# Shaping a minibinder for ribosomal protein bL21m

The target is large ribosomal subunit protein bL21m from Piptocephalidaceae, possibly a single domain of it: MSSSSSSLPADIQEAAQLLREQKNHYAVIEIMGRSFLVTKNDIVVVDHLRHAQVGDILEFDRIREIGSMDYTLYGKPVVDPRMVRVRATVIEEPKSSEIIKIKFKKRKNYHRRLRYRHHYTLLRISEVEMLPAN

The starting design is an 80-residue minibinder: QRRRRRRIREVEELAEREAERLIEELKSLGVKEVRLEDIFIFEGNEGGRSRFRVIIILYVRDKGKSSPLVFVFTVDPDVQ

The site has two parts. The target strand from Tyr71 to Lys76 pairs with the binder's first strand, and the binder's helix lies against its Tyr74 and Lys76 side chains. Nearby, target Pro9 and a helix bearing Asp11, Ile12, Glu14, Ala15 and Leu18 meet the face of the binder's sheet.

All structures and changes in binding here are computed, not measured. Each step mutates the parent, the best binder so far, so mutated residues always belong to the binder and their contact partners to the target.

## Step 1: I41V+V72L

Problem: Ile41, in the first strand, pairs backbones with target Tyr74 and rests against it. Val72, in the third strand, touches Asp11. What happens to binding in the I41V+V72L variant?

Solution: It is predicted to fall sharply, and the parent stays. No reliable bound structure emerges. Shortening residue 41 may loosen the strand pairing, but the larger leucine could also be responsible.

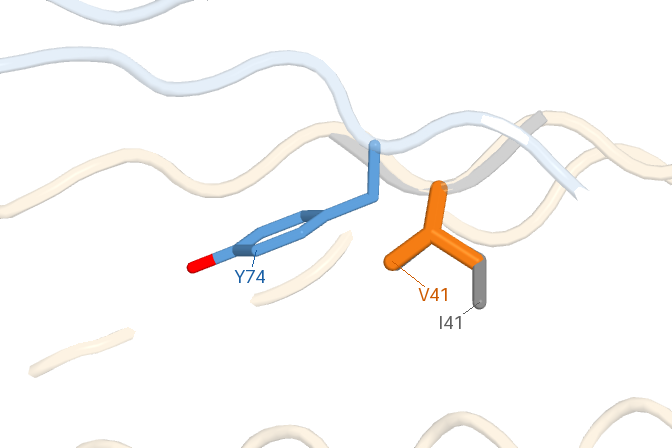
I41V beside target Tyr74, with the old side chain gray, the new one orange and the target blue. In every panel, a dashed line is a polar contact in that particular model; some don't hold up in repeat predictions, and the text doesn't count them.

## Step 2: R4H

Problem: Arg4, in the opening loop, hydrogen-bonds to target Tyr26, Thr72 and Tyr74. Does R4H improve or worsen binding?

Solution: Neither; the prediction looks neutral, and the parent is kept. His4 makes no lasting contact, which suggests that the arginine's hydrogen bonds contribute little overall.

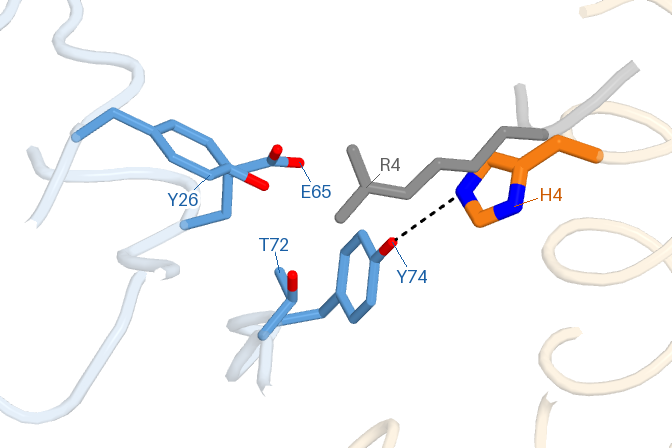
R4H with target Tyr26, Glu65, Thr72 and Tyr74.

## Step 3: N45R

Problem: Asn45, in the loop after the first strand, shares a backbone hydrogen bond with target Asp70. Does N45R compromise recognition of the target?

Solution: No, predicted recognition improves, and N45R is carried forward. Arg45 keeps that bond, lies along Asp70 and Tyr71, and hydrogen-bonds to Thr72 and the backbone of Ser68, Met69 and Tyr71. Its long side chain, tipped with hydrogen-bond donors, probably reaches carbonyls that asparagine cannot.

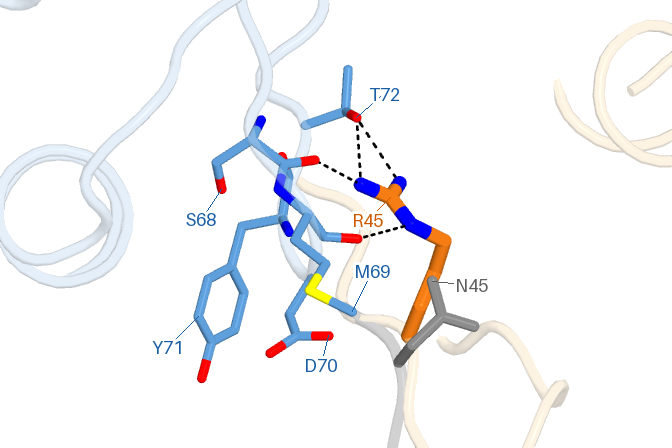
N45R with target residues Ser68 through Thr72.

## Step 4: I39F+R45H

Problem: Ile39, in the first strand, touches target Lys76, while Arg45 grips Ser68 through Thr72. How does I39F+R45H compare with the parent?

Solution: It is predicted to underperform badly and is dropped. His45 holds only Asp70. Phe39 still meets Lys76, but binder Glu12 and Glu16 no longer press against that lysine. Both the lost hydrogen bonds and crowding near Lys76 may contribute.

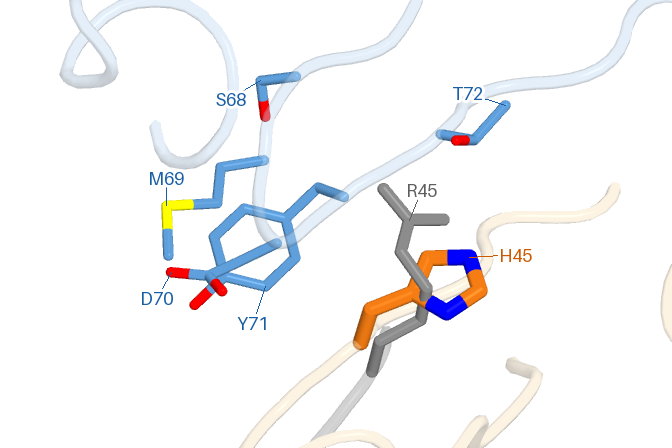
R45H with target residues Ser68 through Thr72.

## Step 5: R45F+I55V+V70P

Problem: Arg45 bonds to the loop around target Asp70. Ile55, in the second strand, touches Asp11 and Ile12, and binder Val70, in the third, touches Pro9. What happens to binding with R45F+I55V+V70P?

Solution: It is expected to go down, so the parent stays. Phe45 retains only Asp70, Val55 loses Asp11, and Pro70 has no stable partner. Every mutation gives up contact, and proline may also disturb the strand, so no single cause stands out.

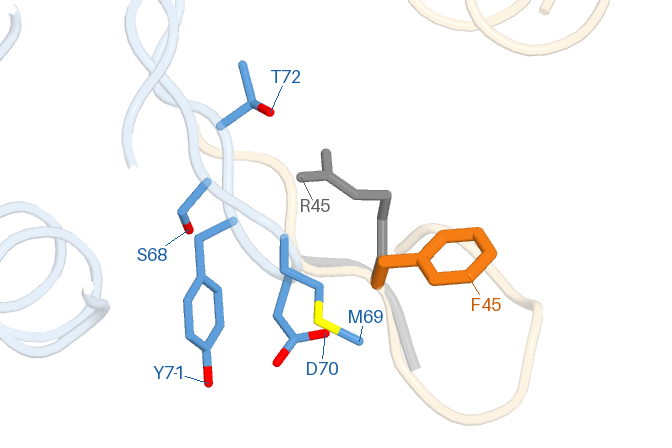
R45F with target residues Ser68 through Thr72.

## Step 6: F40V+F42Y

Problem: In the first strand, Phe40 sits against target Ile12, Leu73 and Asp80, and Phe42 against Ala15, Leu18, Leu19, Tyr71 and Leu73. Does F40V+F42Y improve or worsen binding?

Solution: It greatly worsens predicted binding and is discarded. The variant cannot be placed on the target with confidence. Valine may leave a gap in this mostly hydrophobic surface, and Tyr42 may bury a hydroxyl without a partner.

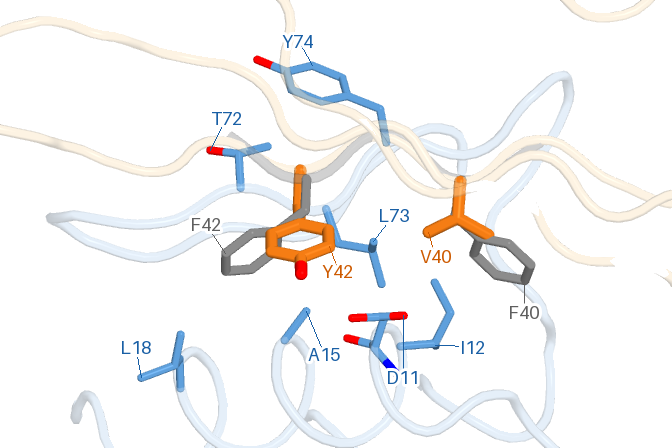
F40V+F42Y laid onto the parent's pose, with target Ile12, Ala15, Leu18 and Leu73.

## Step 7: E37K+R45E

Problem: Glu37, in the first strand, touches target Met1 and bonds to its backbone. Arg45 engages Ser68 through Thr72. Does E37K+R45E compromise recognition?

Solution: Yes, predicted recognition suffers severely, and the parent remains. No dependable complex is found. Glutamate at 45 cannot donate hydrogen bonds to carbonyls and may repel target Asp70, although neither charge reversal is tested alone.

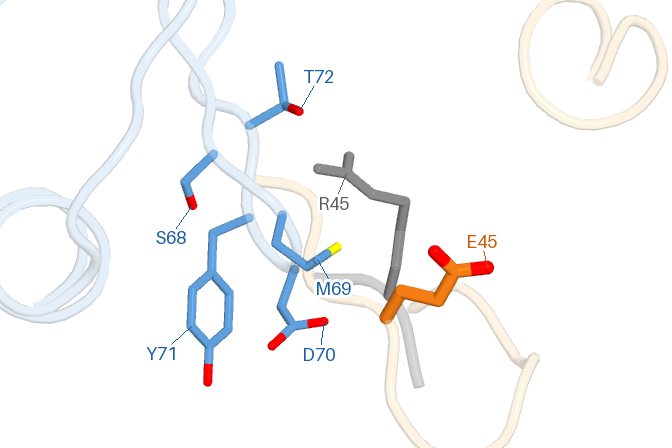
R45E with target residues Ser68 through Thr72.

## Step 8: I8L+E12K+R45Y

Problem: On the binder's helix, Ile8 touches target Tyr74 and Glu12 touches Lys76. Arg45 holds the loop around Asp70. Evaluate I8L+E12K+R45Y against the parent.

Solution: It is predicted to fall far short and is set aside. Its bound position is uncertain. Lys12 could repel target Lys76, and tyrosine probably cannot reproduce arginine's hydrogen bonds.

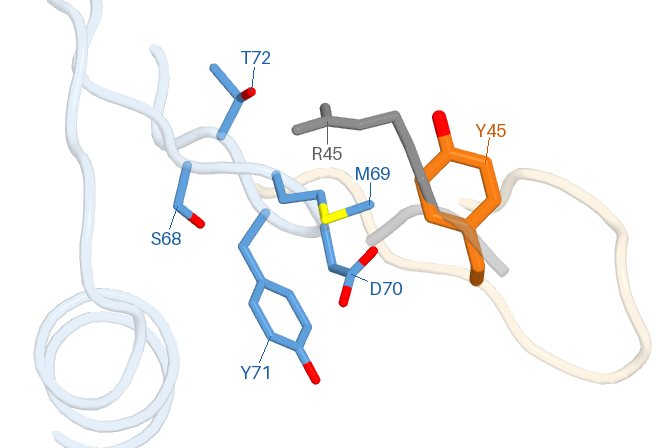
R45Y laid onto the parent's pose, with target Ser68 through Thr72.

## Step 9: I39V

Problem: Ile39 leans on target Lys76 from the first strand. What happens to binding in the I39V variant?

Solution: Predicted binding stays about level, and the parent keeps isoleucine. Val39 still touches Lys76. Both side chains are beta-branched and suit a strand, so the extra methyl group seems dispensable.

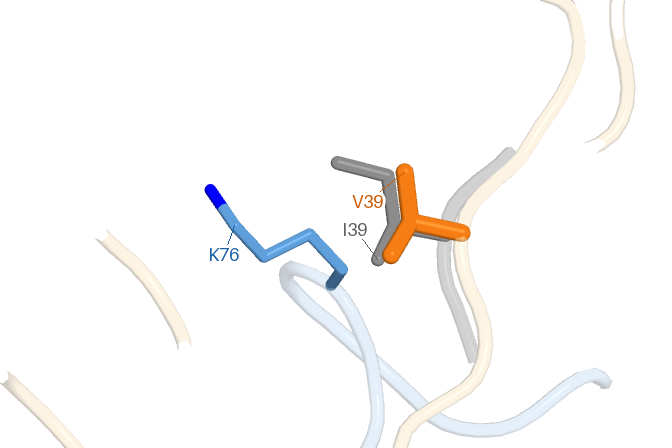
I39V beside target Lys76.

## Step 10: E16D+E43P

Problem: Glu16, on the helix, forms a salt bridge with target Lys76. Glu43, in the first strand, pairs backbones with Thr72 and hydrogen-bonds to Tyr74. Does E16D+E43P improve or worsen binding?

Solution: Modelled binding is much worse, and the parent stands. No convincing bound arrangement appears. Proline lacks an amide hydrogen and probably disrupts strand pairing, while the shorter aspartate may struggle to reach Lys76.

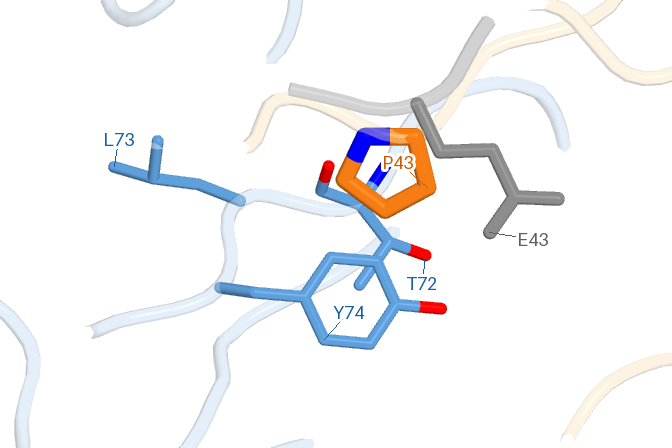
E43P laid onto the parent's pose, with target Thr72, Leu73 and Tyr74.

## Step 11: F40Y+E46K

Problem: Phe40 contacts target Ile12, Leu73 and Asp80, whereas loop residue Glu46 has no regular partner. Does F40Y+E46K compromise recognition?

Solution: No, predicted recognition improves greatly, and both mutations join the parent. Tyr40 nestles among Ile12, Leu73, Gly75, Val79 and Met83 and hydrogen-bonds to the backbone of Asp80. Lys46 only grazes Tyr71. A ring that keeps its packing while adding a polar anchor is a plausible explanation, but the charge reversal near target Asp70 may also help, and the two are not separated.

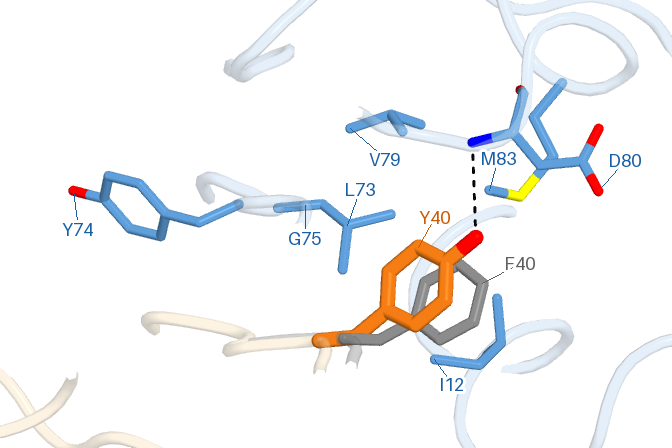
F40Y with target Ile12, Leu73, Gly75, Val79, Asp80 and Met83.

## Step 12: R45K+R53Y

Problem: Arg45 bonds to the backbone of target Ser68, Met69 and Tyr71. Arg53, in the second strand, forms salt bridges with Asp11 and Glu14. How does R45K+R53Y compare with the parent?

Solution: It is computed to do far worse and is not kept. Lys45 preserves much of arginine's footprint but loses the backbone bonds to Met69 and Tyr71. Tyr53 makes no stable contact, and binder Tyr40 slips from target Gly75 and Val79. These losses may add up; positive charge at 45 does not by itself protect the design.

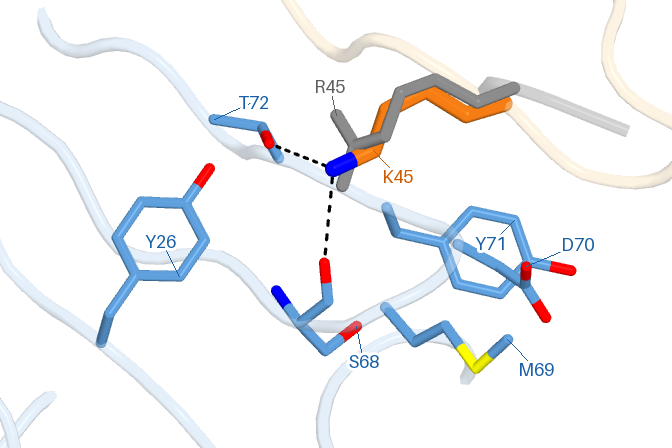
R45K with target Tyr26 and Ser68 through Thr72.

## Step 13: R53K

Problem: Arg53 pairs with the acidic target residues Asp11 and Glu14. What happens to binding in the R53K variant?

Solution: It is expected to stay put, and the parent is unchanged. Lys53 lies against Asp11 and keeps that salt bridge, so the bridge to Glu14 appears unnecessary.

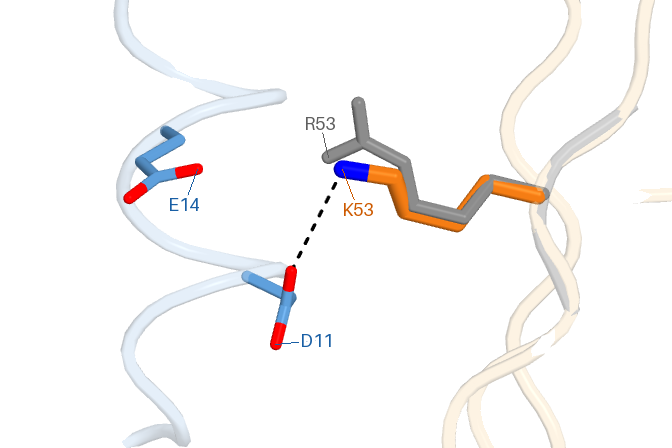
R53K with target Asp11 and Glu14.

## Step 14: E12W+E43R+I57L

Problem: Glu12 touches target Lys76, Glu43 bonds to Thr72 and Tyr74, and Ile57, in the second strand, touches Pro9. Does E12W+E43R+I57L improve or worsen binding?

Solution: It worsens predicted binding, so the parent stays. Trp12 covers Tyr74 through Lys76, Arg43 trades the Tyr74 bond for more contact with Thr72, and Leu57 keeps Pro9. Binder Ile39 and Tyr40 lose their packing against target Lys76 and Val79, respectively. The bulkier residues may shift the interface, but the contacts do not clearly explain the decline.

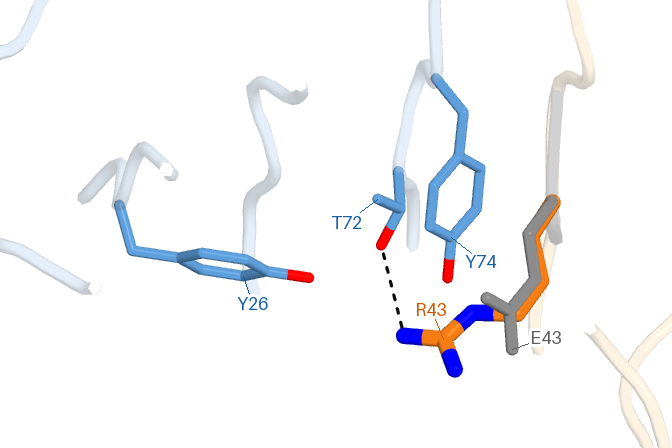
E43R with target Tyr26, Thr72 and Tyr74.

## Step 15: Y40W+R45G

Problem: Tyr40 sits among target Ile12, Leu73 and Met83 and bonds to Asp80, while Arg45 holds Ser68 through Thr72. Does Y40W+R45G compromise recognition?

Solution: Yes, the predicted loss is large, and the variant is rejected. It has no trustworthy bound structure. Tryptophan may be too big for the space, and glycine removes every side-chain interaction at 45.

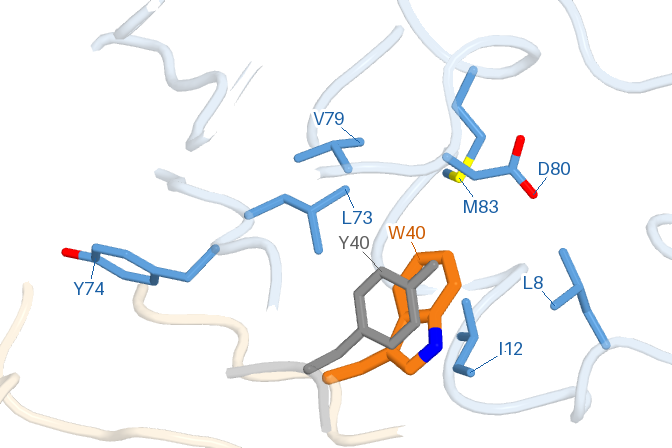
Y40W with target Leu8, Ile12, Leu73, Val79, Asp80 and Met83.

## Step 16: R9E+E12F+E43H

Problem: On the helix, Arg9 has no consistent partner and Glu12 touches target Lys76. Glu43 pairs with Thr72 and bonds to Tyr74. Evaluate R9E+E12F+E43H against the parent.

Solution: It is predicted to outperform the parent and replaces it. Phe12 rests on Tyr74 and Lys76, His43 keeps only the backbone pairing, and Glu9 has no lasting contact. Added nonpolar packing at 12 may help. However, no mutation is isolated, and the Trp12 variant in step 14 fares worse, so an aromatic ring is no guarantee.

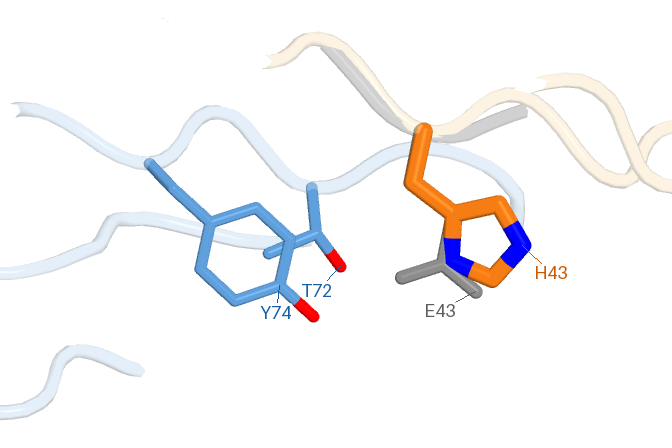
E43H with target Thr72 and Tyr74.

## Step 17: I8A+E37Y+I39E

Problem: Ile8 contacts target Tyr74, Glu37 now just brushes Pro77, and Ile39 pairs backbones with Lys76. What happens to binding with I8A+E37Y+I39E?

Solution: Computed binding goes down, and the parent is retained. Ala8 still meets Tyr74 and Glu39 keeps the pairing, but Tyr37 finds no stable partner and binder Ile55 loses target Asp11. Alanine's smaller surface or glutamate's weaker preference for strands could be responsible.

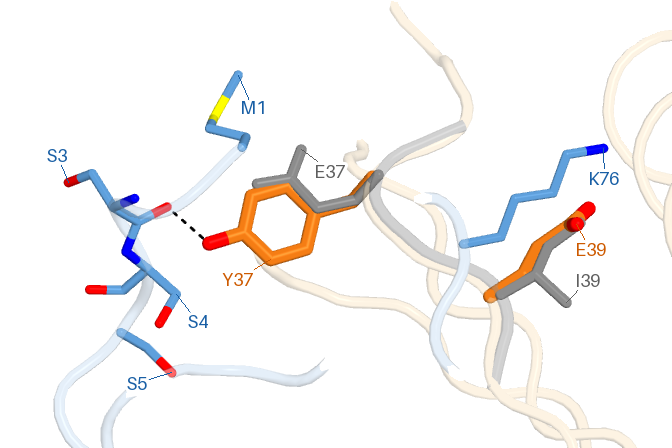
E37Y+I39E with target Met1, Ser3, Ser4, Ser5 and Lys76.

## Step 18: F42L+R51Y

Problem: Phe42 lies against target Ala15, Leu18, Tyr71 and Leu73. Arg51, in the second strand, makes no persistent contact. Does F42L+R51Y improve or worsen binding?

Solution: Neither; predicted binding is similar, and the parent stays. Leu42 keeps Ala15 and Tyr71, Tyr51 skims Tyr71, and binder Ile57 gains target Ile12. Binder Arg53 loses its salt bridges. Either the new packing offsets the losses, or the lost contacts matter little.

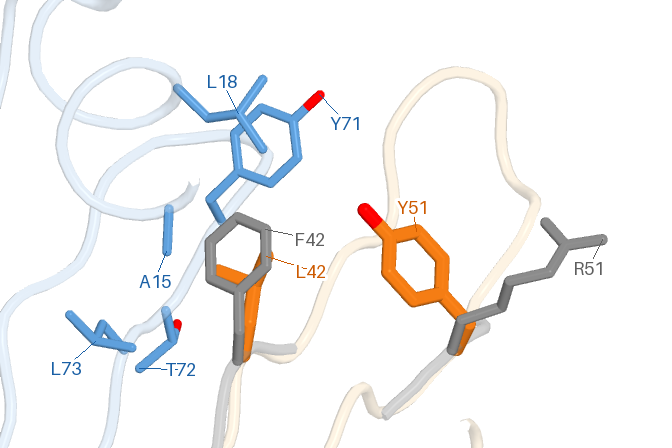
F42L+R51Y with target Ala15, Leu18, Tyr71, Thr72 and Leu73.

## Step 19: I8W+I55M

Problem: Ile8 touches target Tyr74, and Ile55 touches Asp11 and Ile12. Does I8W+I55M compromise recognition?

Solution: Yes, modelled recognition drops steeply, and the variant is not kept. Trp8 reaches Thr72 as well as Tyr74 and Met55 keeps the same partners, while binder Phe12 loses target Lys76. Tryptophan may crowd its helix neighbour and methionine may fit less snugly, but the contacts hardly account for so large a drop.

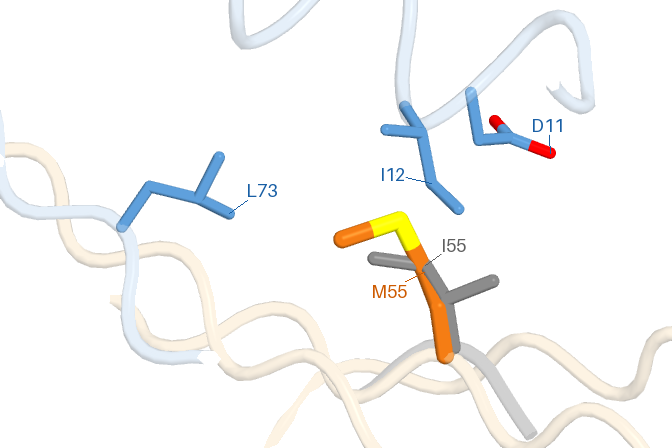
I55M with target Asp11, Ile12 and Leu73.

## The final design

The best design comes from step 16 and carries R9E+E12F+F40Y+E43H+N45R+E46K. It is predicted to bind far better than the starting design, with a confidently modelled interface.

Its sequence is: QRRRRRRIEEVFELAEREAERLIEELKSLGVKEVRLEDIYIFHGRKGGRSRFRVIIILYVRDKGKSSPLVFVFTVDPDVQ

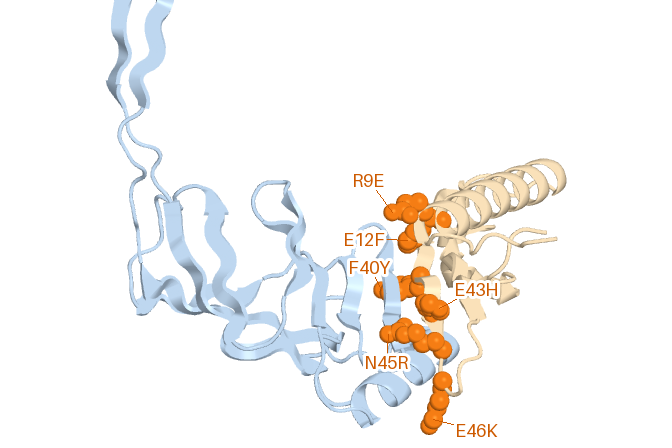
The final complex, with the target pale blue, the binder pale orange and the side chains that differ from the start as orange spheres.

## What this target wants from a binder

The predictions favor a strand whose backbone at binder positions 39, 41 and 43 pairs with target Lys76, Tyr74 and Thr72. Just beyond it, they favor arginine at 45, donating hydrogen bonds to the target backbone around Ser68 and Met69. This is the only gain traced to a single mutation. Tyrosine at 40, which arrives together with Lys46, combines hydrophobic packing with a bond to the backbone of target Asp80.

Around these anchors, the favored binder side chains are mostly nonpolar. Ile8, Phe12 and Ile41 surround target Tyr74, Phe42 lies between the target's helix and strand, and Ile55, Ile57, Val70 and Val72 cover target Pro9, Asp11 and Ile12. Binder Glu16 and Arg53 meet opposite charges, although the salt bridges from 53 appear expendable. Histidine at 4, valine at 39, lysine at 53 and F42L+R51Y are all predicted to be tolerated.

The predictions argue against replacing Arg45, putting proline in the contacting strands, using valine or tryptophan at 40, or exchanging the isoleucines at 8, 41 and 55. They also discourage placing like charges next to target Asp70 or Lys76. These warnings come from combined mutations, so the share of each remains an inference.